# Fitting a nanobody to the bS18 acetyltransferase

The surface this nanobody covers is a stretch of β-sheet, bordered by loops and a helix, that mixes aromatic and aliphatic side chains with charged ones. It belongs to the bacterial [ribosomal protein bS18]-alanine N-acetyltransferase.

Target: MEAGDIDEVLEIERESFPKPWTRPMFEGELKNPVAFSYTLTLRPREGVVEIGGYCVLWVVHGEGHILNIAVNPKYRGKGVATRLLSLMLALMKRNMVYEVFLEVRVSNEVARGLYRKFGFRESFVRKNYYGDEDAIVMVLDL

Starting nanobody: EVQLVESGGGVVQPGGSLRLSCVASRISLNLFAIAWYRQTPGNQRDWLATIFPRGSTAYADSVKGRFTVSRDNAKNTVYLQMNSLRPEDTALYYCRDIYGPYWGQGTLVTVSS

The two are predicted to dock like this:
């Protein structure tokens, strides 16, 4: 992810989350030494490059933390989330990560199902974390 | 929704010490990864330190050895102990839950003679 990607990322972010990350948050993570920010770019036709999805993750002392992952609505149902997650886990393995964490809304059955397919297990619940809903912390041992 | 409140900022001389506090409503901070950031005018927020739910900590190289993050579960508070302060540490300091967009309003630290 480059600074020039953030406008397109913010468009996707606003469509993906009830409380989206702000521009300063994405910009701050680009320079954060423990953060890795990636875009998956797609070429649907000649001369056109679009962001299919993006992620932000941290690697700290053998822990991996998936802070944000989203798929461009135009590319939902086309395996973009699976490709992003596979790339993130491969990066984490190369950086000696042994345990990976994420949080997800309880109601997000699609994301929870995807994470289970990758071997994430539900660890505990953060009550009322979103204000209107609980969060589930999911953990993967690498 | 989660609300985080920073406090403990002020004016201090170079070489001095200051302790910042991060207090949360409606959640137990011992279940969260809480990070400290700082921001100078015209710049983006810089990550400084994180305390994780299991008690492990991480620090940016710029503050390692001078700053210590800790948690007091009885007070539901995360602290940033800042020692050997330098003029370049002058900034607005924020605490954040690393998974969400939840920031406090910040607390100002000024290091000047």
């Amino acid at each position: 992810m480059e600074a020039g990607d953030i406008d397109e990322v913010l468009e996707i972010e606003r469509e993906s989350f009830p409380k989206p990350w702000t521009r300063p948050m994405f910009e701050g993570e680009l320079k954060n030494p423990v953060a890795f920010s990636y875009t998956l770019t797609l070429r649907p036709r000649e001369g056109v490059v679009e962001i299919g999805g993006y992620c932000v993750l941290w690697v700290v002392h053998g822990e991996g933390h998936i802070l944000n992952i989203a798929v461009n609505p135009k590319y939902r149902g086309k395996g973009v989330a699976t490709r992003l997650l596979s790339l993130m886990l491969a990066l984490m393995k190369r950086n000696m990560v042994y345990e990976v964490f994420l949080e997800v809304r309880v109601s997000n059955e699609v994301a929870r199902g995807l994470y289970r397919k990758f071997g994430f297990r539900e660890s505990f619940v953060r009550k009322n974390y979103y204000g209107d809903e609980d969060a589930i912390v999911m953990v993967l041992d690498l | 929704e989660v609300q985080l409140v920073e406090s403990g900022g002020g004016v201090v001389q170079p070489g001095g010490s200051l302790r910042l506090s991060c207090v949360a409503s409606r959640i137990s901070l011992n279940l969260f990864a809480i990070a400290w950031y700082r921001q100078t005018p015209g710049n983006q927020r810089d990550w400084l330190a994180t305390i994780f739910p299991r008690g492990s900590t991480a620090y940016a190289d710029s503050v390692k050895g001078r700053f210590t993050v800790s948690r007091d579960n009885a007070k539901n508070t995360v602290y940033l102990q800042m020692n050997s302060l330098r003029p370049e540490d002058t900034a607005l300091y924020y605490c954040r839950d690393i998974y969400g967009p939840y920031w406090g309003q910040g607390t100002l630290v000024t290091v000047s003679s």

Every structure and binding outcome here is computed, and none is measured. Residues are numbered sequentially along each chain, without an antibody scheme. Each step edits the current lead, initially the starting nanobody.

## CDR2 and CDR3 against the sheet

Step 1. The binder's Ser56, in CDR2, only grazes target Glu63. Does S56G compromise predicted binding?

Result: Yes, it does, and the edit is dropped. Gly56 makes no steady contact, while distant CDR3 loses some packing against target Lys19 and Tyr129 but gains a hydrogen bond to Lys19. Nothing local explains the loss.

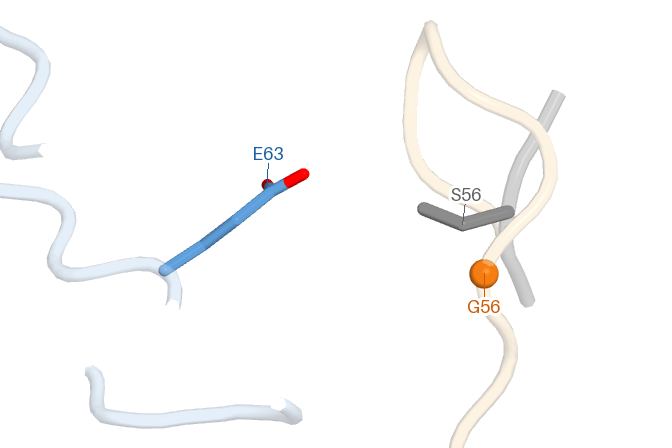
S56G near target Glu63, with the old side chain gray, the new one orange and target residues blue. The close-ups each come from a single predicted structure, whose polar contacts are dashed; the text goes by what most predictions agree on, which may be fewer bonds.

Step 2. In CDR3, Asp97 hydrogen-bonds to and rests against target Tyr129, close to the like-charged target Glu103. Is the modelled grip firmer with D97W?

Result: No, it is less firm, so Asp97 stays. No reliable pose emerges. Any relief from charge repulsion may be outweighed by losing a small hydrogen-bond acceptor.

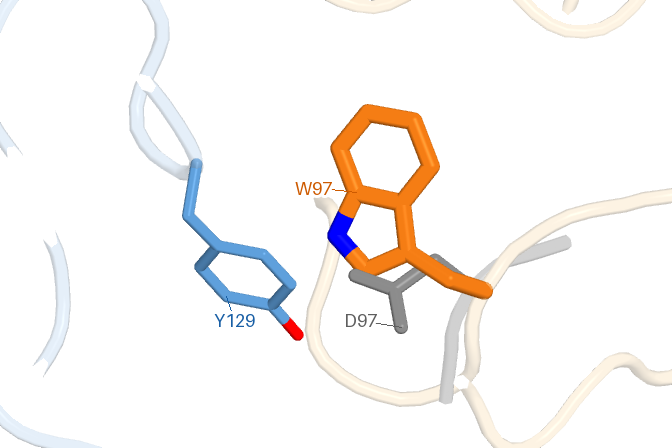
D97W beside target Tyr129.

Step 3. CDR2's Phe52 lies against target Val60 and His65. CDR3's Tyr99 hydrogen-bonds to that histidine and contacts target Leu67, Leu102 and Glu103. Is F52Q+Y99T predicted to bind more strongly?

Result: No, far more weakly, and both edits are discarded. The binder cannot be placed with confidence. Removing two rings probably costs much packing, though the blame cannot be divided.

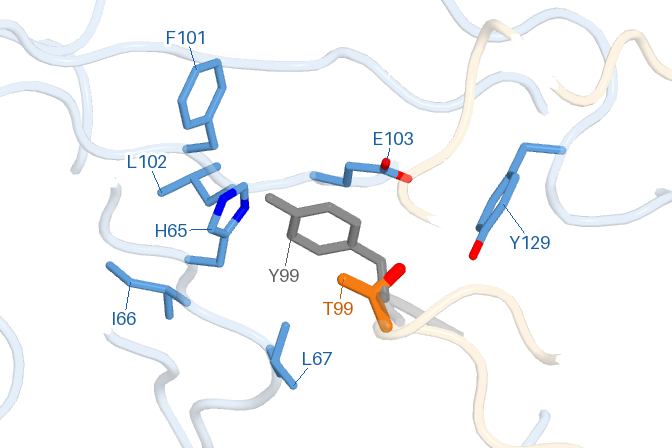
Y99T, laid onto the earlier design's pose, among target His65, Leu67, Phe101, Glu103 and Tyr129.

## The CDR1 and CDR2 rim

Step 4. CDR1's Phe32 leans on target Arg126 and Tyr129, while CDR2's Pro53 just brushes Arg126. In which direction does F32Y+P53I push predicted binding?

Result: Upward, making this the current lead. Tyr32 keeps both contacts, Ile53 reaches target His65 and Phe101, and the binder's Tyr99 gains a hydrogen bond to Phe101's backbone. Two polar links to target Glu29 disappear. Added hydrophobic packing plausibly helps, but neither edit is tested alone.

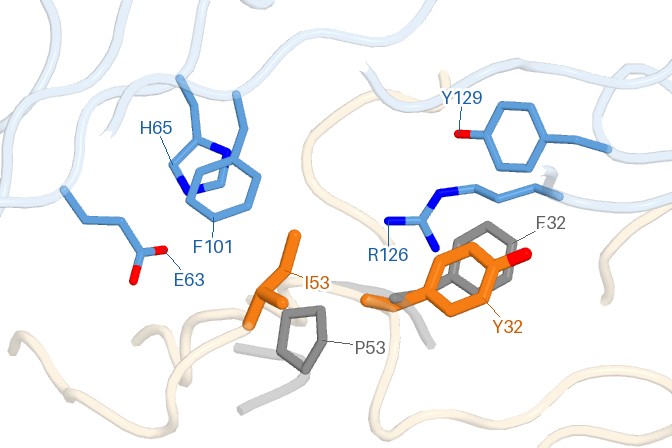
F32Y+P53I with target Glu63, His65, Phe101, Arg126 and Tyr129.

Step 5. The binder's Phe52 now touches target Trp58, Val60, Glu63 and His65. Is predicted binding lower or higher after F52W?

Result: Much lower, so Phe52 remains. With no dependable pose to inspect, one guess is that the larger ring overfills a snug site.

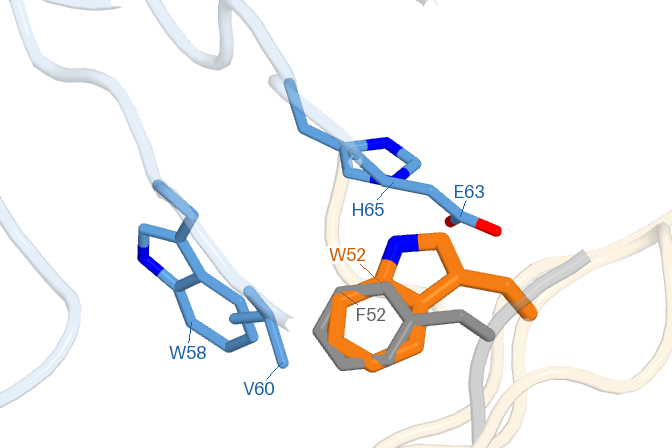
F52W among target Trp58, Val60, Glu63 and His65.

Step 6. In the current lead, Ser56 skims target His61 and Glu63. Does S56G compromise predicted binding in this setting?

Result: No, it is an improvement and is carried forward. Gly56 again has no steady contact, but the binder's Arg54 gains a backbone hydrogen bond to target Glu63. Glycine's flexibility may suit the loop once Pro53 is gone, which would account for the contrast with step 1.

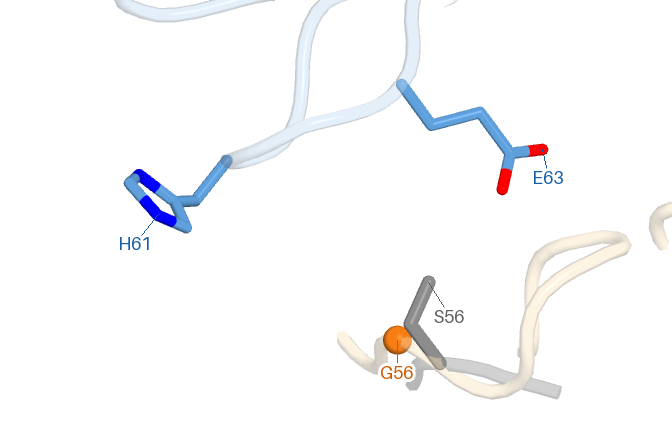
S56G near target His61 and Glu63.

## From the Lys19 loop across the sheet

Step 7. CDR3's Pro101 rests on target Met25, in the helix. Does P101Y leave the target more firmly held in the model?

Result: Yes, more firmly, giving a new lead. Tyr101 keeps Met25 and reaches target Lys19, probably the benefit of a longer side chain. The binder's Tyr99 gains a backbone hydrogen bond to target Tyr129, while its Tyr102 loses a hydrogen bond to Lys19.

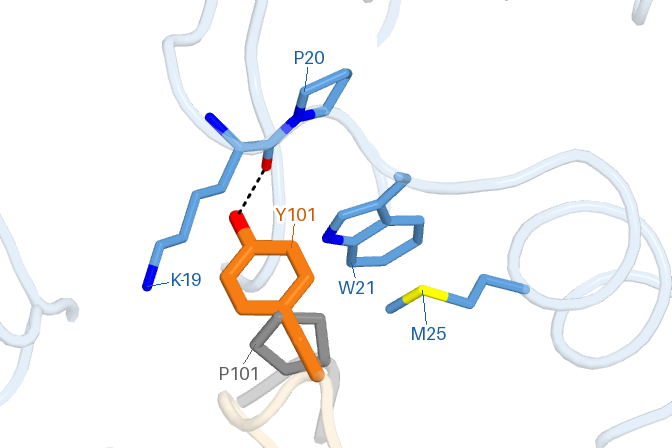
P101Y with target Lys19, Pro20, Trp21 and Met25.

Step 8. CDR1's Ala33 makes only glancing contact with target His65. Is the A33W variant expected to bind more strongly?

Result: No, more weakly, so Ala33 stays. Trp33 hydrogen-bonds to target Glu63 and touches His65, Phe101, Phe124, Arg126 and Val137. However, the binder's Leu31 loses target Phe124, and its Phe52 loses target Trp58. The bulky ring may win contacts by displacing its neighbors.

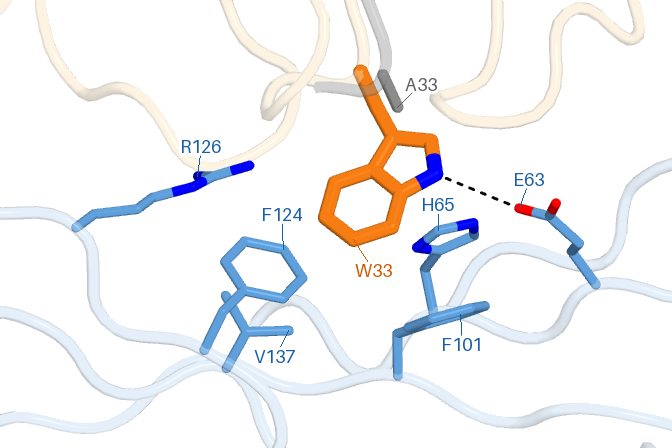
A33W among target Glu63, His65, Phe101, Phe124, Arg126 and Val137.

Step 9. The binder's Tyr99 nestles among target His65, Leu67, Leu102 and Glu103, its side chain hydrogen-bonding to His65 and the Phe101 backbone. Which way does Y99F push computed binding?

Result: Sharply downward, and Tyr99 is kept. Phe99 preserves most of the packing but loses both hydrogen bonds and the Leu102 contact. Only the hydroxyl differs, so it likely anchors the ring to these polar groups.

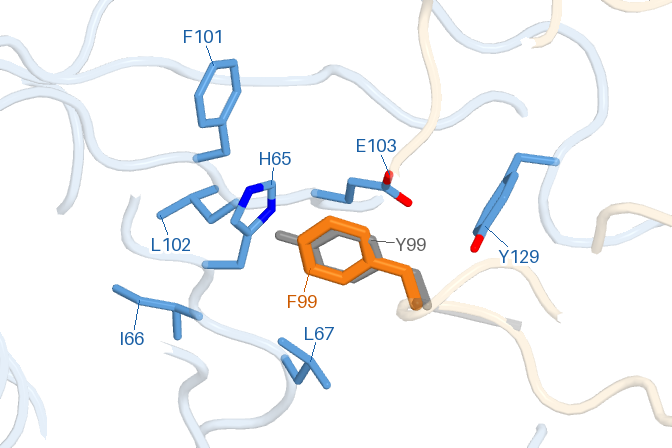
Y99F among target His65, Leu67, Phe101, Leu102, Glu103 and Tyr129.

Step 10. The binder's Ile53 sits against target His65 and Phe101, with a backbone hydrogen bond to Glu63. Is predicted binding lower or higher after I53D?

Result: Lower, so the current lead stands. Asp53 forms a salt bridge with target Arg126, but the pose shifts and the isoleucine's contacts vanish. The ion pair apparently cannot repay the lost packing.

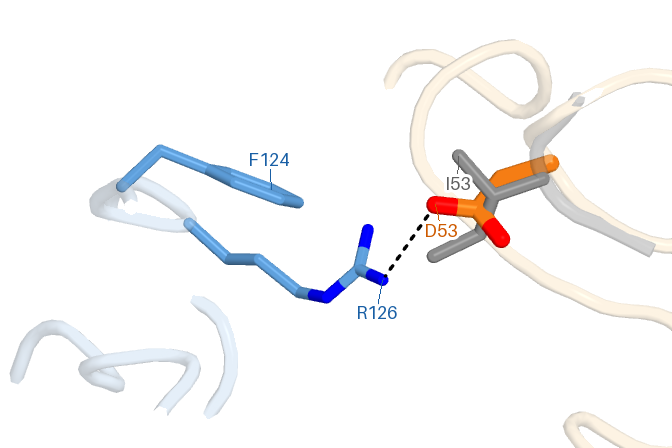
I53D with target Phe124 and Arg126, the old binder laid onto the new pose.

Step 11. The binder's Gly56 hardly meets target His61. Does G56N compromise predicted binding?

Result: Yes, severely, and glycine remains. Asn56 only brushes target Val60, His61 and Glu63, which does not explain so large a drop. This version of the loop may need glycine's backbone freedom.

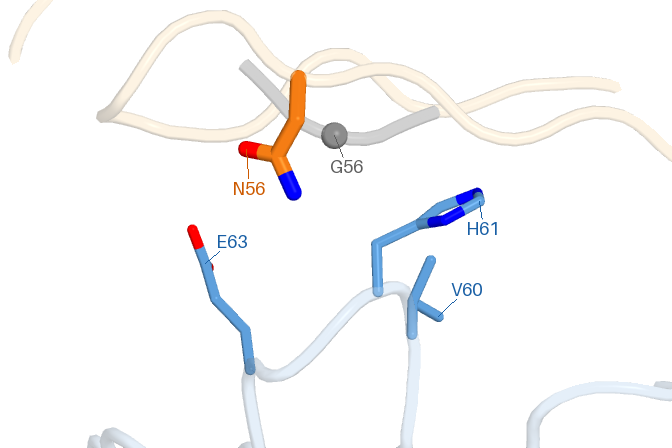
G56N near target Val60, His61 and Glu63.

## CDR3 and neighboring CDR1

Step 12. The binder's Asp97 hydrogen-bonds to target Tyr129, and its Ile98 fits against target Trp58, His65 and Leu67. Does D97Q+I98V give a firmer predicted hold?

Result: No, a far looser one, and neither edit is kept. The complex has no trustworthy pose. Lengthening one side chain while shortening the next could spoil the fit, but their effects are inseparable here.

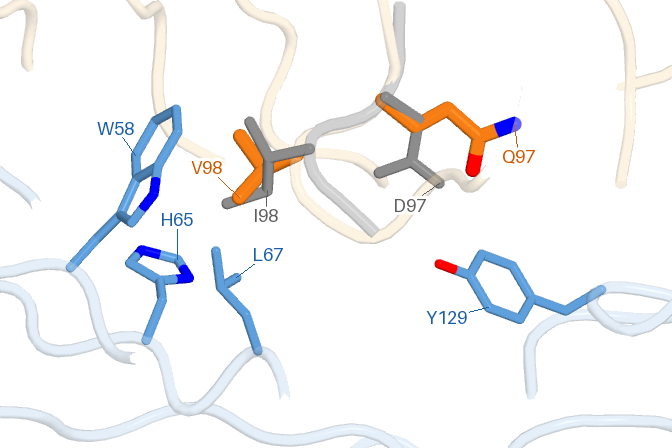
D97Q+I98V with target Trp58, His65, Leu67 and Tyr129.

Step 13. The binder's Ile98 and Tyr99 both touch target His65 and Leu67, with Ile98 also reaching Trp58. Is I98V+Y99V predicted to bind more strongly?

Result: No, much more weakly, so the pair is dropped. Val98 retains only target Trp58, while Val99 touches target Leu67 and Tyr129 without the tyrosine's hydrogen bonds. Together, the valines probably underfill the site.

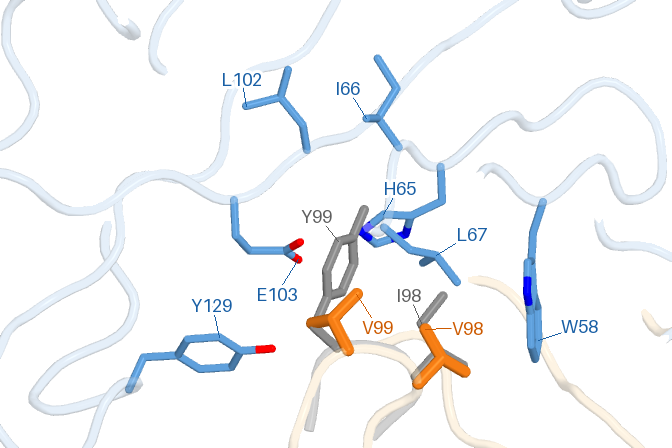
I98V+Y99V among target Trp58, His65, Leu67, Leu102, Glu103 and Tyr129.

Step 14. CDR1's Tyr32 lies along target Arg126. In which direction does Y32D move modelled binding?

Result: Steeply downward, and Tyr32 stays. Asp32 touches the arginine without forming a salt bridge, and the binder's Tyr99 loses its hydrogen bond to target His65. A broad ring seems to suit this spot better than a short acid.

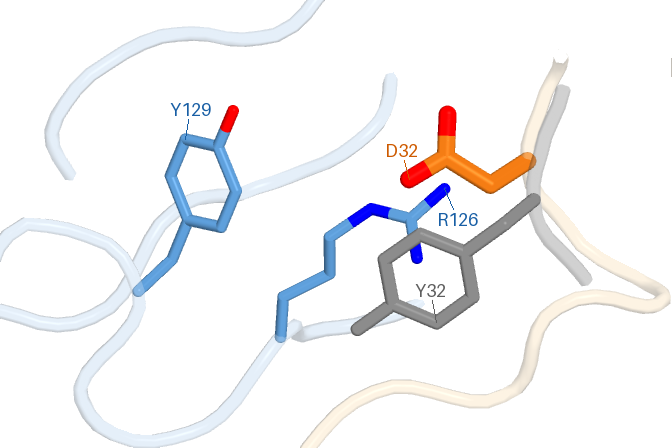
Y32D with target Arg126 and Tyr129.

Step 15. The binder's Tyr101 contacts target Lys19 and Met25. Is predicted binding lower or higher after Y101K?

Result: Higher, and this becomes the current lead. Lys101 gives up Met25, but lies against target Lys19 and Trp21 and hydrogen-bonds to the Lys19 backbone. The binder's Tyr102 also settles against Lys19. Reach and a hydrogen-bond donor seem to matter more here than a ring.

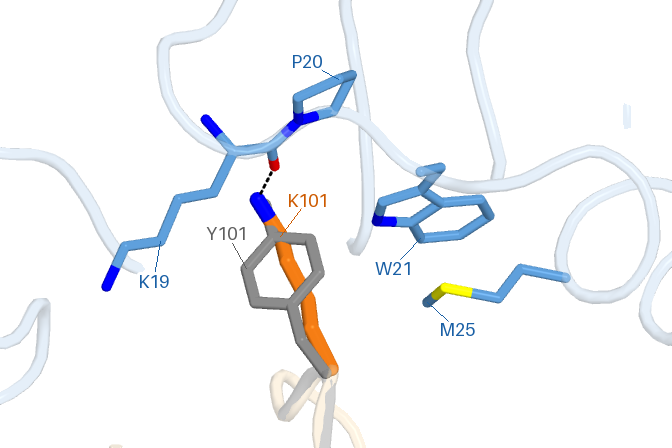
Y101K with target Lys19, Pro20, Trp21 and Met25.

Step 16. The binder's Asp97 still touches and hydrogen-bonds to target Tyr129. Does D97S compromise predicted binding?

Result: Yes, heavily, so aspartate is retained. The pose becomes uncertain. Since a smaller residue fares badly as well as larger ones, the carboxylate's particular geometry may be what counts.

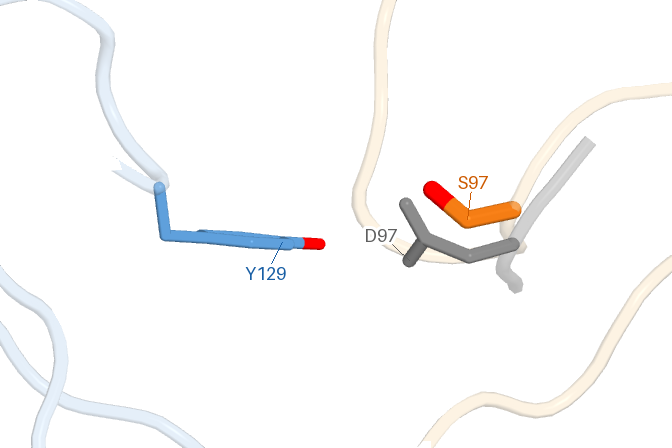
D97S beside target Tyr129.

Step 17. The binder's Ile98 occupies the patch formed by target Trp58, His65 and Leu67. Is the target expected to be held more firmly with I98E?

Result: No, far less firmly, and Ile98 stays. No convincing pose is found. Burying a charge against this largely nonpolar patch is probably costly.

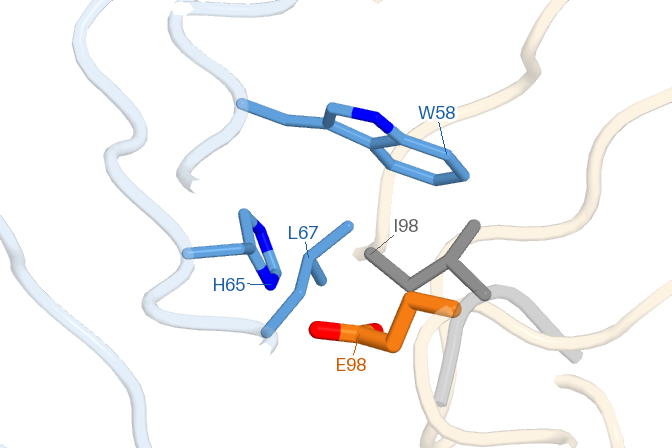
I98E with target Trp58, His65 and Leu67.

## What this surface asks of a binder

The best design comes from step 15 and carries F32Y+P53I+S56G+P101K. It is predicted to bind far better than the start, with a confidently modelled interface.

Final nanobody: EVQLVESGGGVVQPGGSLRLSCVASRISLNLYAIAWYRQTPGNQRDWLATIFIRGGTAYADSVKGRFTVSRDNAKNTVYLQMNSLRPEDTALYYCRDIYGKYWGQGTLVTVSS

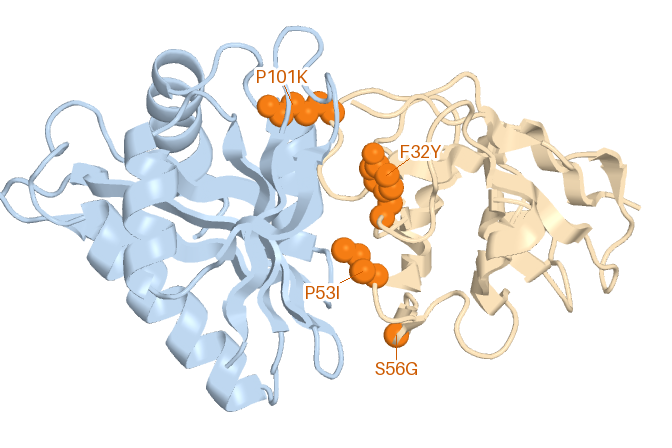
The final complex, with the target pale blue, the binder pale orange and side chains that differ from the start as orange spheres.

The predictions favor a CDR3 core of Asp97, hydrogen-bonded to target Tyr129; hydrophobic Ile98, against target Trp58, His65 and Leu67; and Tyr99, whose hydroxyl reaches target His65 and the Phe101 backbone. At binder position 101, they prefer a long hydrogen-bond donor directed at the target's Lys19 loop.

Around that core, they favor Tyr32 against target Arg126, a phenylalanine-sized ring at 52, and hydrophobic Ile53 over target His65 and Phe101. Gly56 is preferred only once Tyr32 and Ile53 are present. The binder's Trp47 packing and its salt bridges from Asp46 to target Lys31 and Arg54 to target Glu99 also feature in the final model, though no step tests them.

The models argue against acids at binder positions 32, 53 and 98, tryptophan at 33, 52 and 97, and trimming side chains at 97 to 99. Extra contacts or a new salt bridge can still accompany weaker predicted binding when existing packing is lost.